Target, a helix-turn-helix DNA binding domain protein from Bclasvirinae: MTITAADEPQVRSAPVQPTERCYGLGELIYAHRTYMGISQRAMAARLEFDRRDYQRIENGRNMCPVGFLTKVTELVDLFDATADALVDQARKAGGVTILIDTDPRWEWERNVAGRAAMFALTAEDQPRITLTSKQNPVDIRSPR

Starting binder, a 112-residue nanobody (VHH): EVQLVESGGGLVQAGGSLRLSCVASGIIIRRHTMAWYRQPPGNERDWVATIQGSLLIYADSVKGRFTVSRDNAKNTLYLQMNSLEPEDTATYYCWDDNNKIWGQGTLVTVSS

Predicted complex (target, then binder):
């Protein structure tokens, strides 16, 4: 009796969101956060969620609430849409300069601008995006 | 009802400075993507600067001379314009990108 390898049908379904609290989503949530390159603190703040509760969900100690994965994916969708919009603005304007605040509170914004600049570098038409910061090497000494 | 009211325009000599204000009502500007545009005489409306959260985005033609900011307590968007040049002569407009609403504009004239 020979077992034939099954077809690999390409099944594309709408993203499935859990209808009840569940375990097993921690690594997927981690992947979304690290895709944006932000800390757990920044992620929790953006989701308007308690930081310690977020950490427990991500590391698998707590169940993921109903609707939580949807909020995570929406934040990533917004991240990508914002980066695309910055690239488009650079095309329309013949170049843009983005002033970044490097305070850790603003990691999402900083990384969106960085993503836009990376996309611009690899785009065929290479629209110009210049990243600058309020903090310069001389000013950083001030918080001492 | 959402309204945006610009002020602070006027006549200034080249090299001078002006600060434009845009007072918003019916929205909380801290939560919106806000922008400044300008329309030089006889030309199309050009984007100048955007504020989105902590991001300040500038057209390269104004970078280092113009600063966008806001005062959340006064629900007011600002454009500080320094080192003004005759090419900066335009009607300046405030824009709320979330609602797609323009202000009435304020005229800035820079003489040589």
């Amino acid at each position: 009796m020979t077992i034939t390898a099954a077809d690999e049908p390409q099944v594309r379904s709408a993203p499935v969101q859990p209808t009840e609290r569940c375990y097993g989503l921690g690594e997927l949530i981690y992947a979304h956060r690290t895709y944006m390159g932000i800390s757990q603190r920044a992620m929790a703040a953006r989701l308007e969620f308690d930081r310690r509760d977020y950490q427990r969900i991500e590391n698998g100690r707590n169940m993921c609430p109903v609707g939580f994965l949807t909020k995570v994916t929406e934040l990533v969708d917004l991240f990508d849409a914002t980066a695309d919009a910055l690239v488009d603005q650079a095309r329309k304007a013949g170049g843009v300069t983005i002033l970044i605040d490097t305070d850790p509170r603003w990691e999402w914004e900083r990384n969106v601008a960085g993503r836009a600049a990376m996309f611009a570098l690899t785009a065929e038409d290479q629209p110009r995006i210049t990243l600058t910061s309020k903090q310069n090497p001389v000013d950083i000494r001030s918080p001492r | 009802e959402v309204q945006l009211v610009e002020s602070g325009g006027g006549l200034v000599q080249a090299g001078g400075s002006l600060r434009l204000s845009c007072v918003a009502s019916g929205i909380i500007i801290r939560r919106h993507t806000m922008a400044w545009y300008r329309q030089p005489p006889g030309n199309e409306r050009d984007w100048v600067a955007t504020i989105q959260g902590s991001l300040l985005i500038y057209a390269d033609s104004v970078k280092g001379r113009f600063t966008v900011s806001r005062d959340n307590a006064k629900n007011t968007l600002y454009l500080q314009m320094n080192s003004l040049e005759p090419e900066d002569t335009a009607t300046y407009y405030c824009w709320d990108d979330n609602n797609k609403i323009w202000g009435q504009g304020t005229l800035v004239t820079v003489s040589s």

The site centered on the target strand from V96 to I100 and the helices and loops beside it. The nanobody's CDR2 ran along that strand, with binder L56, Y58 and D60 making backbone hydrogen bonds to target L99, T97 and G95, respectively. Binder I57 rested on target L86, V96 and I98, while binder S54 met target W106 and binder L55 met target E109. From the framework, W47 covered target Q89, A93 and V96, K63 lay against target T97, and D60 formed a salt bridge with target R128.

All structures and binding effects here come from modeling, and none has been checked by experiment. Numbering is sequential along each chain, with no antibody scheme applied. Each step was made on the template, meaning the best design up to that point.

## Step 1: S54→D and L55→H

Together, S54→D and L55→H gave a large predicted loss. Serine had touched target W106 and leucine target E109, but the variant had no reliable placement on the target. Adding a charge and replacing a hydrophobic side chain with a polar ring may have spoiled this patch, though the two effects could not be separated. Neither substitution was kept.

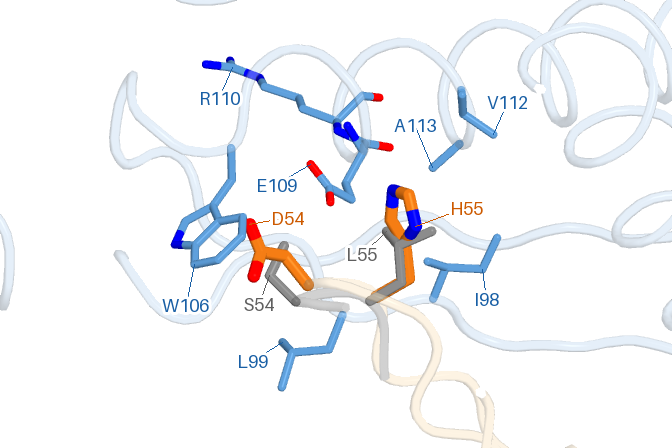
S54→D and L55→H laid onto the earlier pose near target W106, E109 and A113, with old side chains in gray, new ones in orange and target residues in blue. The close-ups each come from a single predicted structure, whose polar contacts are dashed; the description keeps to bonds found in a majority of the models.

## Step 2: G53→A and L55→V

Pairing G53→A with L55→V produced a predicted loss, and both were dropped. Glycine had only grazed target E109, whereas alanine met target W106; valine kept leucine's contact with E109. The binder shifted, bringing its S54 against target D101 and its Y58 against target L99, but drawing its I57 away from target L86 and V96. That lost hydrophobic packing may have outweighed the additions.

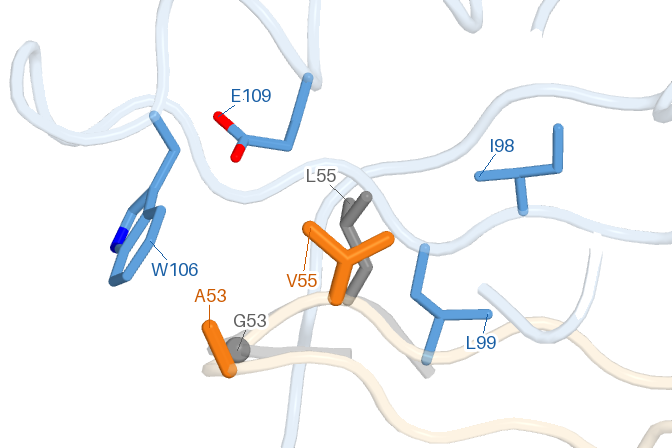
G53→A and L55→V near target I98, W106 and E109, with the old binder laid onto the new pose.

## Step 3: L55→I and L56→I

The substitutions L55→I and L56→I caused a large predicted loss. Binder L55 had contacted target E109, and binder L56 had both hydrogen-bonded to and packed against target L99. With two isoleucines, no dependable pose emerged. Isoleucine matches leucine in size and is similarly hydrophobic, so shape was the likely issue. The template stayed as it was.

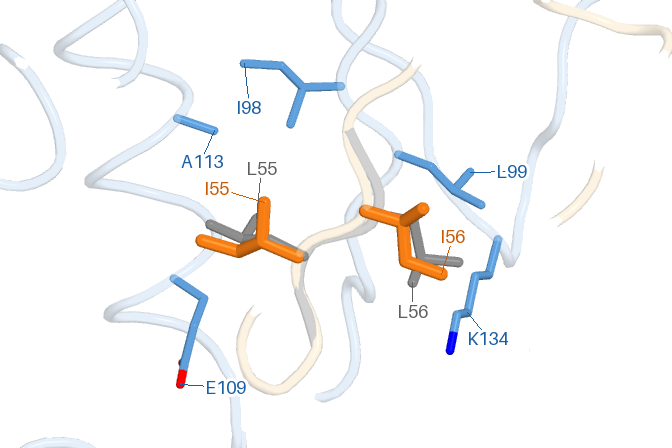
L55→I and L56→I beside target I98, L99 and E109.

## Step 4: S54→F

On its own, S54→F led to a predicted loss and was discarded. Phenylalanine kept serine's contact with target W106 and also reached E109, while binder L55 picked up target V112. However, binder D60 lost its backbone hydrogen bond to target G95. Accommodating the ring at one end of the paired segment may have loosened the other end.

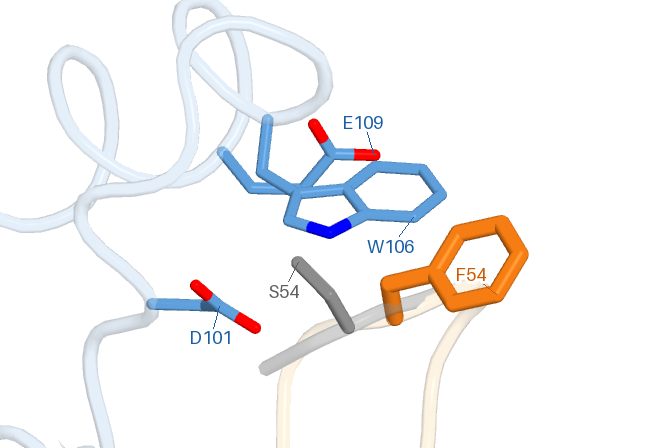
S54→F with target D101, W106 and E109.

## Step 5: R31→P

In CDR1, R31→P left predicted binding essentially unchanged. Neither arginine nor proline held a lasting contact with the target, which probably explains why such a different side chain was tolerated. The starting sequence remained the template.

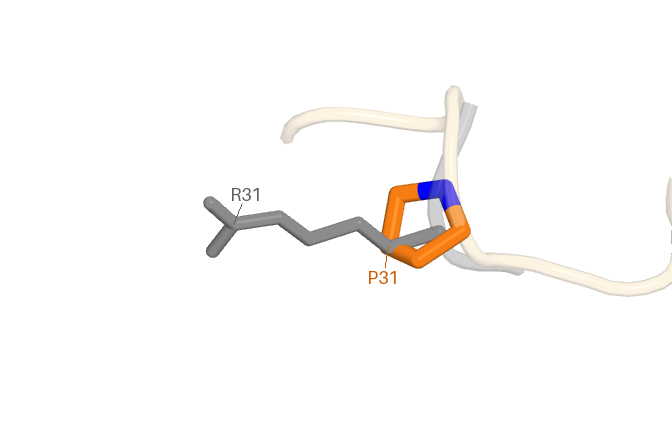
R31→P, with no target residue near enough to show.

## Step 6: R30→E and R31→P

Combining R30→E with R31→P brought a predicted gain, and this design became the template. Neither position steadily touched the target before or after, although binder L55 gained packing against target I98. Since the proline alone had been neutral, the glutamate seemed to matter, by itself or together with it. A change in CDR1's charge or shape could have acted indirectly, but the contacts did not establish how.

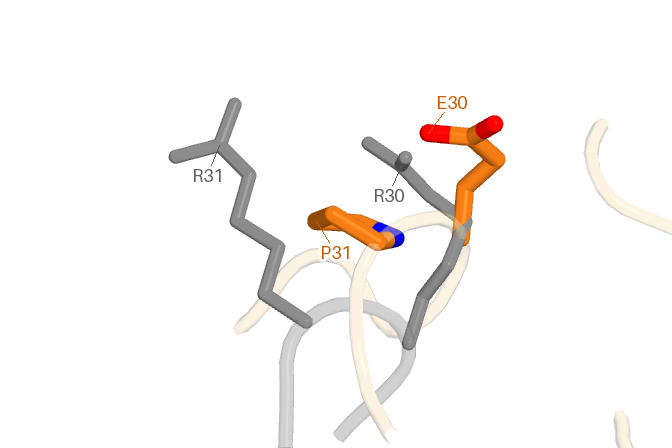
R30→E and R31→P, with no target residue within drawing range.

## Step 7: D97→E

The CDR3 substitution D97→E was predicted to be neutral and was not adopted. It lengthened the side chain while preserving the charge, and neither version engaged the target consistently. Binder L55 lost its contact with target I98, suggesting that this contact alone was not decisive.

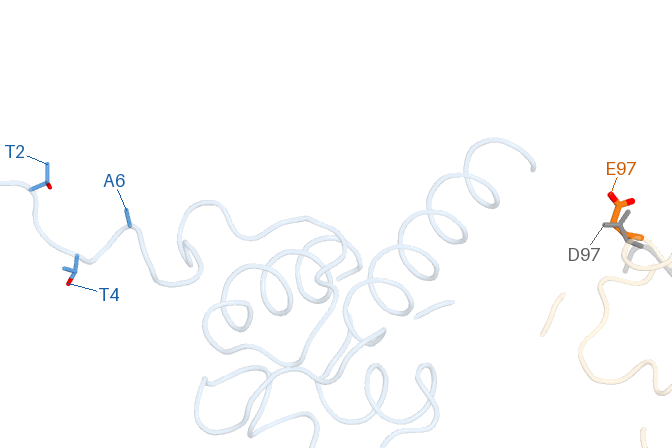
Binder D97→E near target T2, T4 and A6.

## Step 8: I57→M and W95→Y

With I57→M and W95→Y came a large predicted loss, so the template was retained. Isoleucine had sat against target L86, V96 and I98, while binder W95, in CDR3, had no regular target partner. The variant could not be placed reliably. Flexible methionine may have fitted the hydrophobic patch less well, but an effect of the tyrosine on the nanobody itself was also possible.

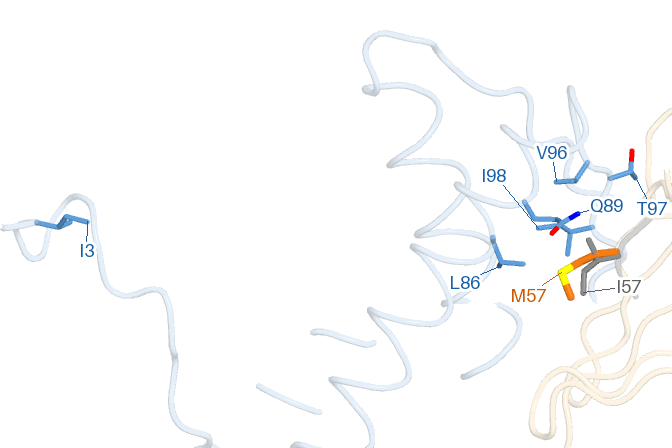
I57→M among target L86, Q89, V96 and I98.

## Step 9: L55→I and L56→R

Introducing L55→I and L56→R resulted in a large predicted loss. In the current template, binder L55 reached target I98, I100, E109 and A113; isoleucine retained only E109. Arginine preserved the backbone bond to target L99 but gave up leucine's packing on L99 and K134.

The pose also moved, and binder D60 lost its hydrogen bonds to the backbone of target G95 and T97, along with its contact with V96. Poorer hydrophobic packing plausibly disturbed the strand pairing, though this step could not apportion the damage. Both substitutions were dropped.

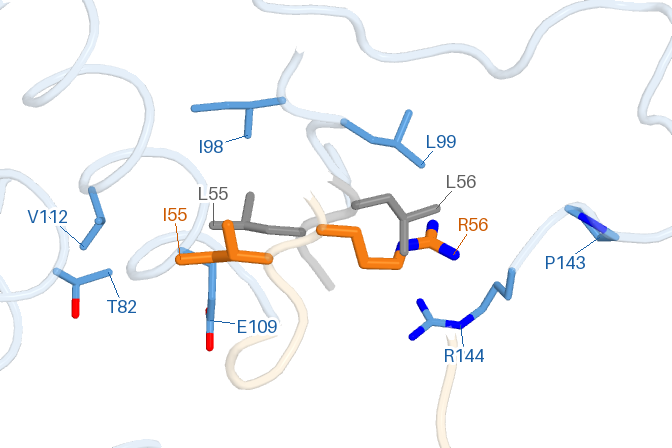
L55→I and L56→R with target I98, L99, E109 and V112.

## Step 10: S54→Q and Y58→M

S54→Q plus Y58→M yielded a predicted loss and was not carried forward. Glutamine still touched target W106 and added a hydrogen bond from its backbone to target K134. Methionine maintained the backbone pairing that tyrosine had made with target T97. With the existing contacts preserved, there was no evident explanation for the result.

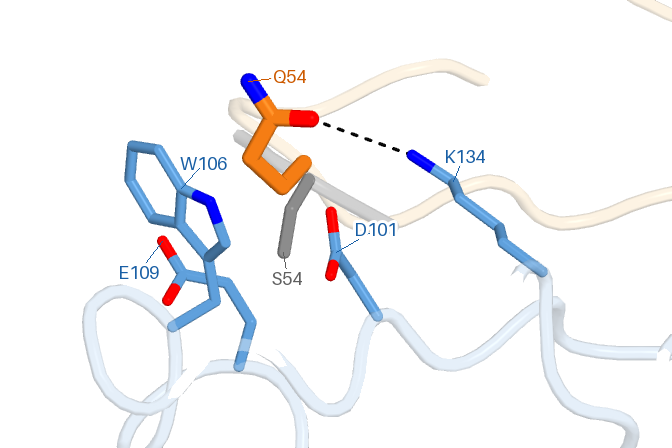
S54→Q near target D101, W106, E109 and K134.

## Step 11: L56→M and I57→F

Making L56→M and I57→F together gave a large predicted loss, leaving the template in place. The original pair had covered target L99 and K134 through position 56, and target L86, V96 and I98 through position 57. No convincing pose was found for the variant. Both replacements were hydrophobic, so fit probably mattered here; the phenyl ring may have been too bulky, although it was not tested alone.

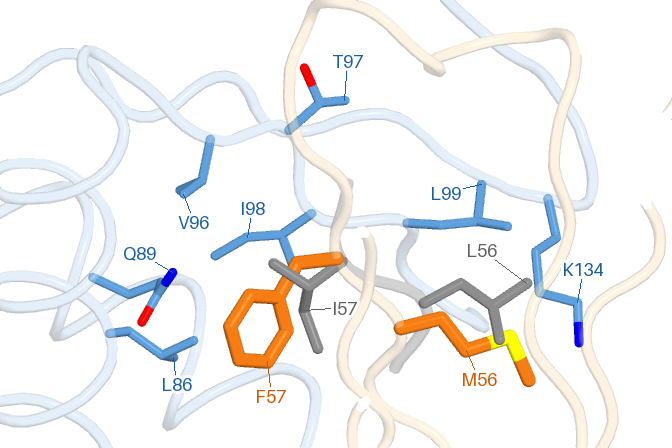
L56→M and I57→F beside target L86, V96, I98, L99 and K134.

## Step 12: Q52→L

The single substitution Q52→L delivered a predicted gain and joined E30 and P31 in the template. Glutamine had only brushed target T82 and E109, whereas leucine settled against T82. It likely offered a better nonpolar partner for that threonine's methyl group, extending the interface without the cost of partly burying an amide.

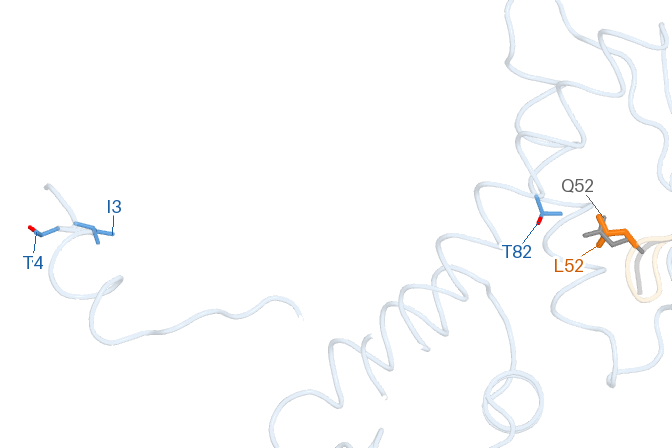
Q52→L near target I3, T4 and T82.

## Step 13: L55→I

Tested alone, L55→I caused a large predicted loss and was rejected. Of leucine's target partners I98, I100, E109 and A113, only E109 remained. The binder shifted, and its D60 again lost hydrogen bonds to the backbone of target G95 and T97. Leucine's particular shape apparently let it reach this pocket while the strand stayed paired. The same substitution could therefore have accounted for much of the damage in steps 3 and 9.

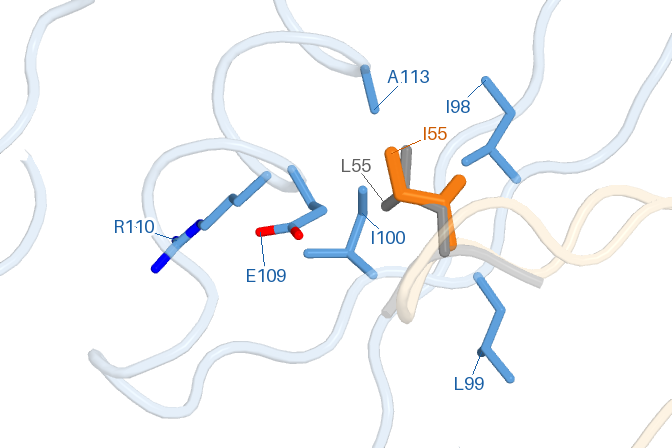
L55→I among target I98, I100, E109 and A113.

## Step 14: L55→N

For L55→N, the outcome was a large predicted loss, and the template kept its leucine. Asparagine still packed against target I100 and hydrogen-bonded to the backbone of D101 and E109, but no longer packed against I98, E109 or A113.

Elsewhere, binder E30 formed a salt bridge with target R105, and binder S54 a hydrogen bond with target D101. Binder L52 traded target T82 for E109, and binder L56 lost its packing on target L99. The new polar interactions seemingly could not repay the lost hydrophobic burial.

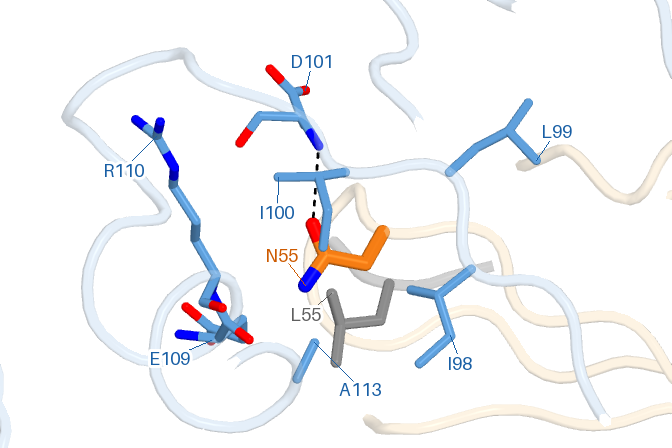
L55→N with target I98, I100, D101, E109 and A113.

## Step 15: S54→Q and L55→W

The pair S54→Q and L55→W produced a large predicted loss and was set aside. Serine's contact with target W106 and leucine's fit among target I98, I100, E109 and A113 gave way to a pose too uncertain to interpret. Tryptophan may have been too large for the pocket, though the glutamine could have contributed.

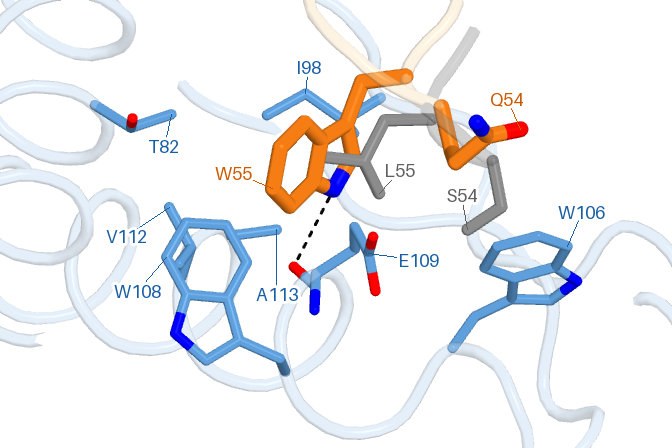
S54→Q and L55→W near target I98, W106, E109 and A113.

## Step 16: I57→N

By itself, I57→N brought a large predicted loss, so the template did not change. Isoleucine had faced the nonpolar side chains of target L86, V96 and I98; with asparagine, the binder had no well-defined position. Those side chains offer an amide no hydrogen-bonding partners, which probably made it costly to bury.

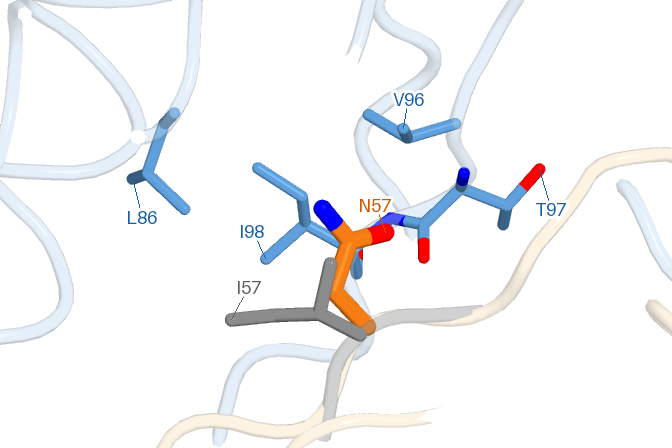
I57→N laid onto the earlier pose beside target L86, V96, T97 and I98.

## Step 17: L55→V and Y58→V

Together, L55→V and Y58→V made no appreciable difference to predicted binding and were not adopted. Binder V55 kept target I100 and E109 but lost I98 and A113. Binder V58 preserved the backbone bond to target T97 and added packing against it. New contacts also linked binder E30, L52 and S54 to target R105, E109 and D101, respectively.

These additions may have offset the smaller residue at position 55. Valine branches at the same carbon as isoleucine, so that branching alone could not explain step 13.

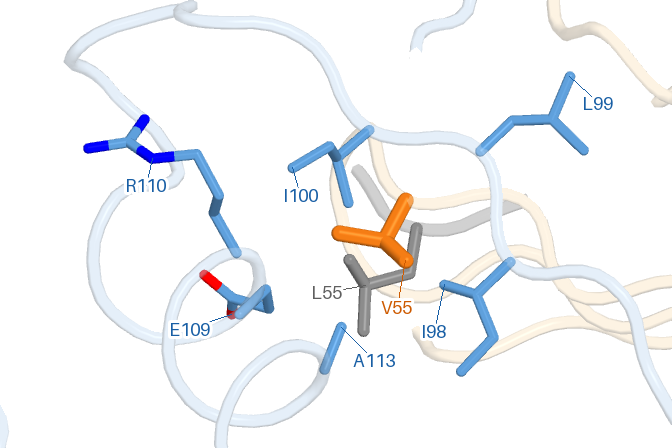
L55→V among target I98, I100, E109 and A113.

## The resulting design

The best design was the template from step 12, carrying R30→E, R31→P and Q52→L. It represented a large predicted gain over the starting nanobody.

Final sequence: EVQLVESGGGLVQAGGSLRLSCVASGIIIEPHTMAWYRQPPGNERDWVATILGSLLIYADSVKGRFTVSRDNAKNTLYLQMNSLEPEDTATYYCWDDNNKIWGQGTLVTVSS

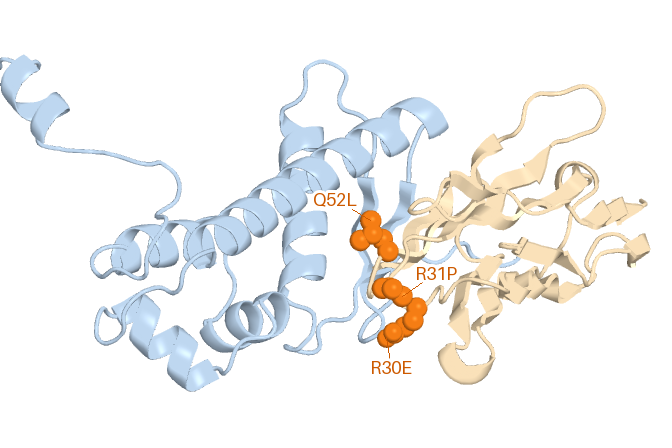
The whole final complex, with the target in pale blue, the binder in pale orange and the side chains from R30→E, R31→P and Q52→L as orange spheres.

## What this target wanted from a binder

The predictions favored a binder whose backbone paired with target L99, T97 and G95 through positions 56, 58 and 60. Aspartate at 60 also supplied the salt bridge to target R128, and framework W47 and K63 added packing, although none of these three was varied. Leucine at 56 covered target L99, while position 58 accepted valine in one combination.

The clearest predicted preferences were for well-fitted aliphatic side chains in CDR2: leucine at 55 for the pocket of target I98, I100, E109 and A113, isoleucine at 57 for target L86, V96 and I98, and leucine at 52 against target T82. No design that replaced the small serine at 54 did as well as its template. In CDR1, glutamate at 30 alongside proline at 31 was favored, for reasons the contacts left open.

The predictions argued against asparagine at binder 55 or 57, isoleucine at 55 and phenylalanine at 54. Aromatic residues at 55 or 57 also looked risky, though they appeared only in paired substitutions. Extra contacts generally did not improve predicted binding when they came at the expense of hydrophobic packing or the backbone bonds along the target strand.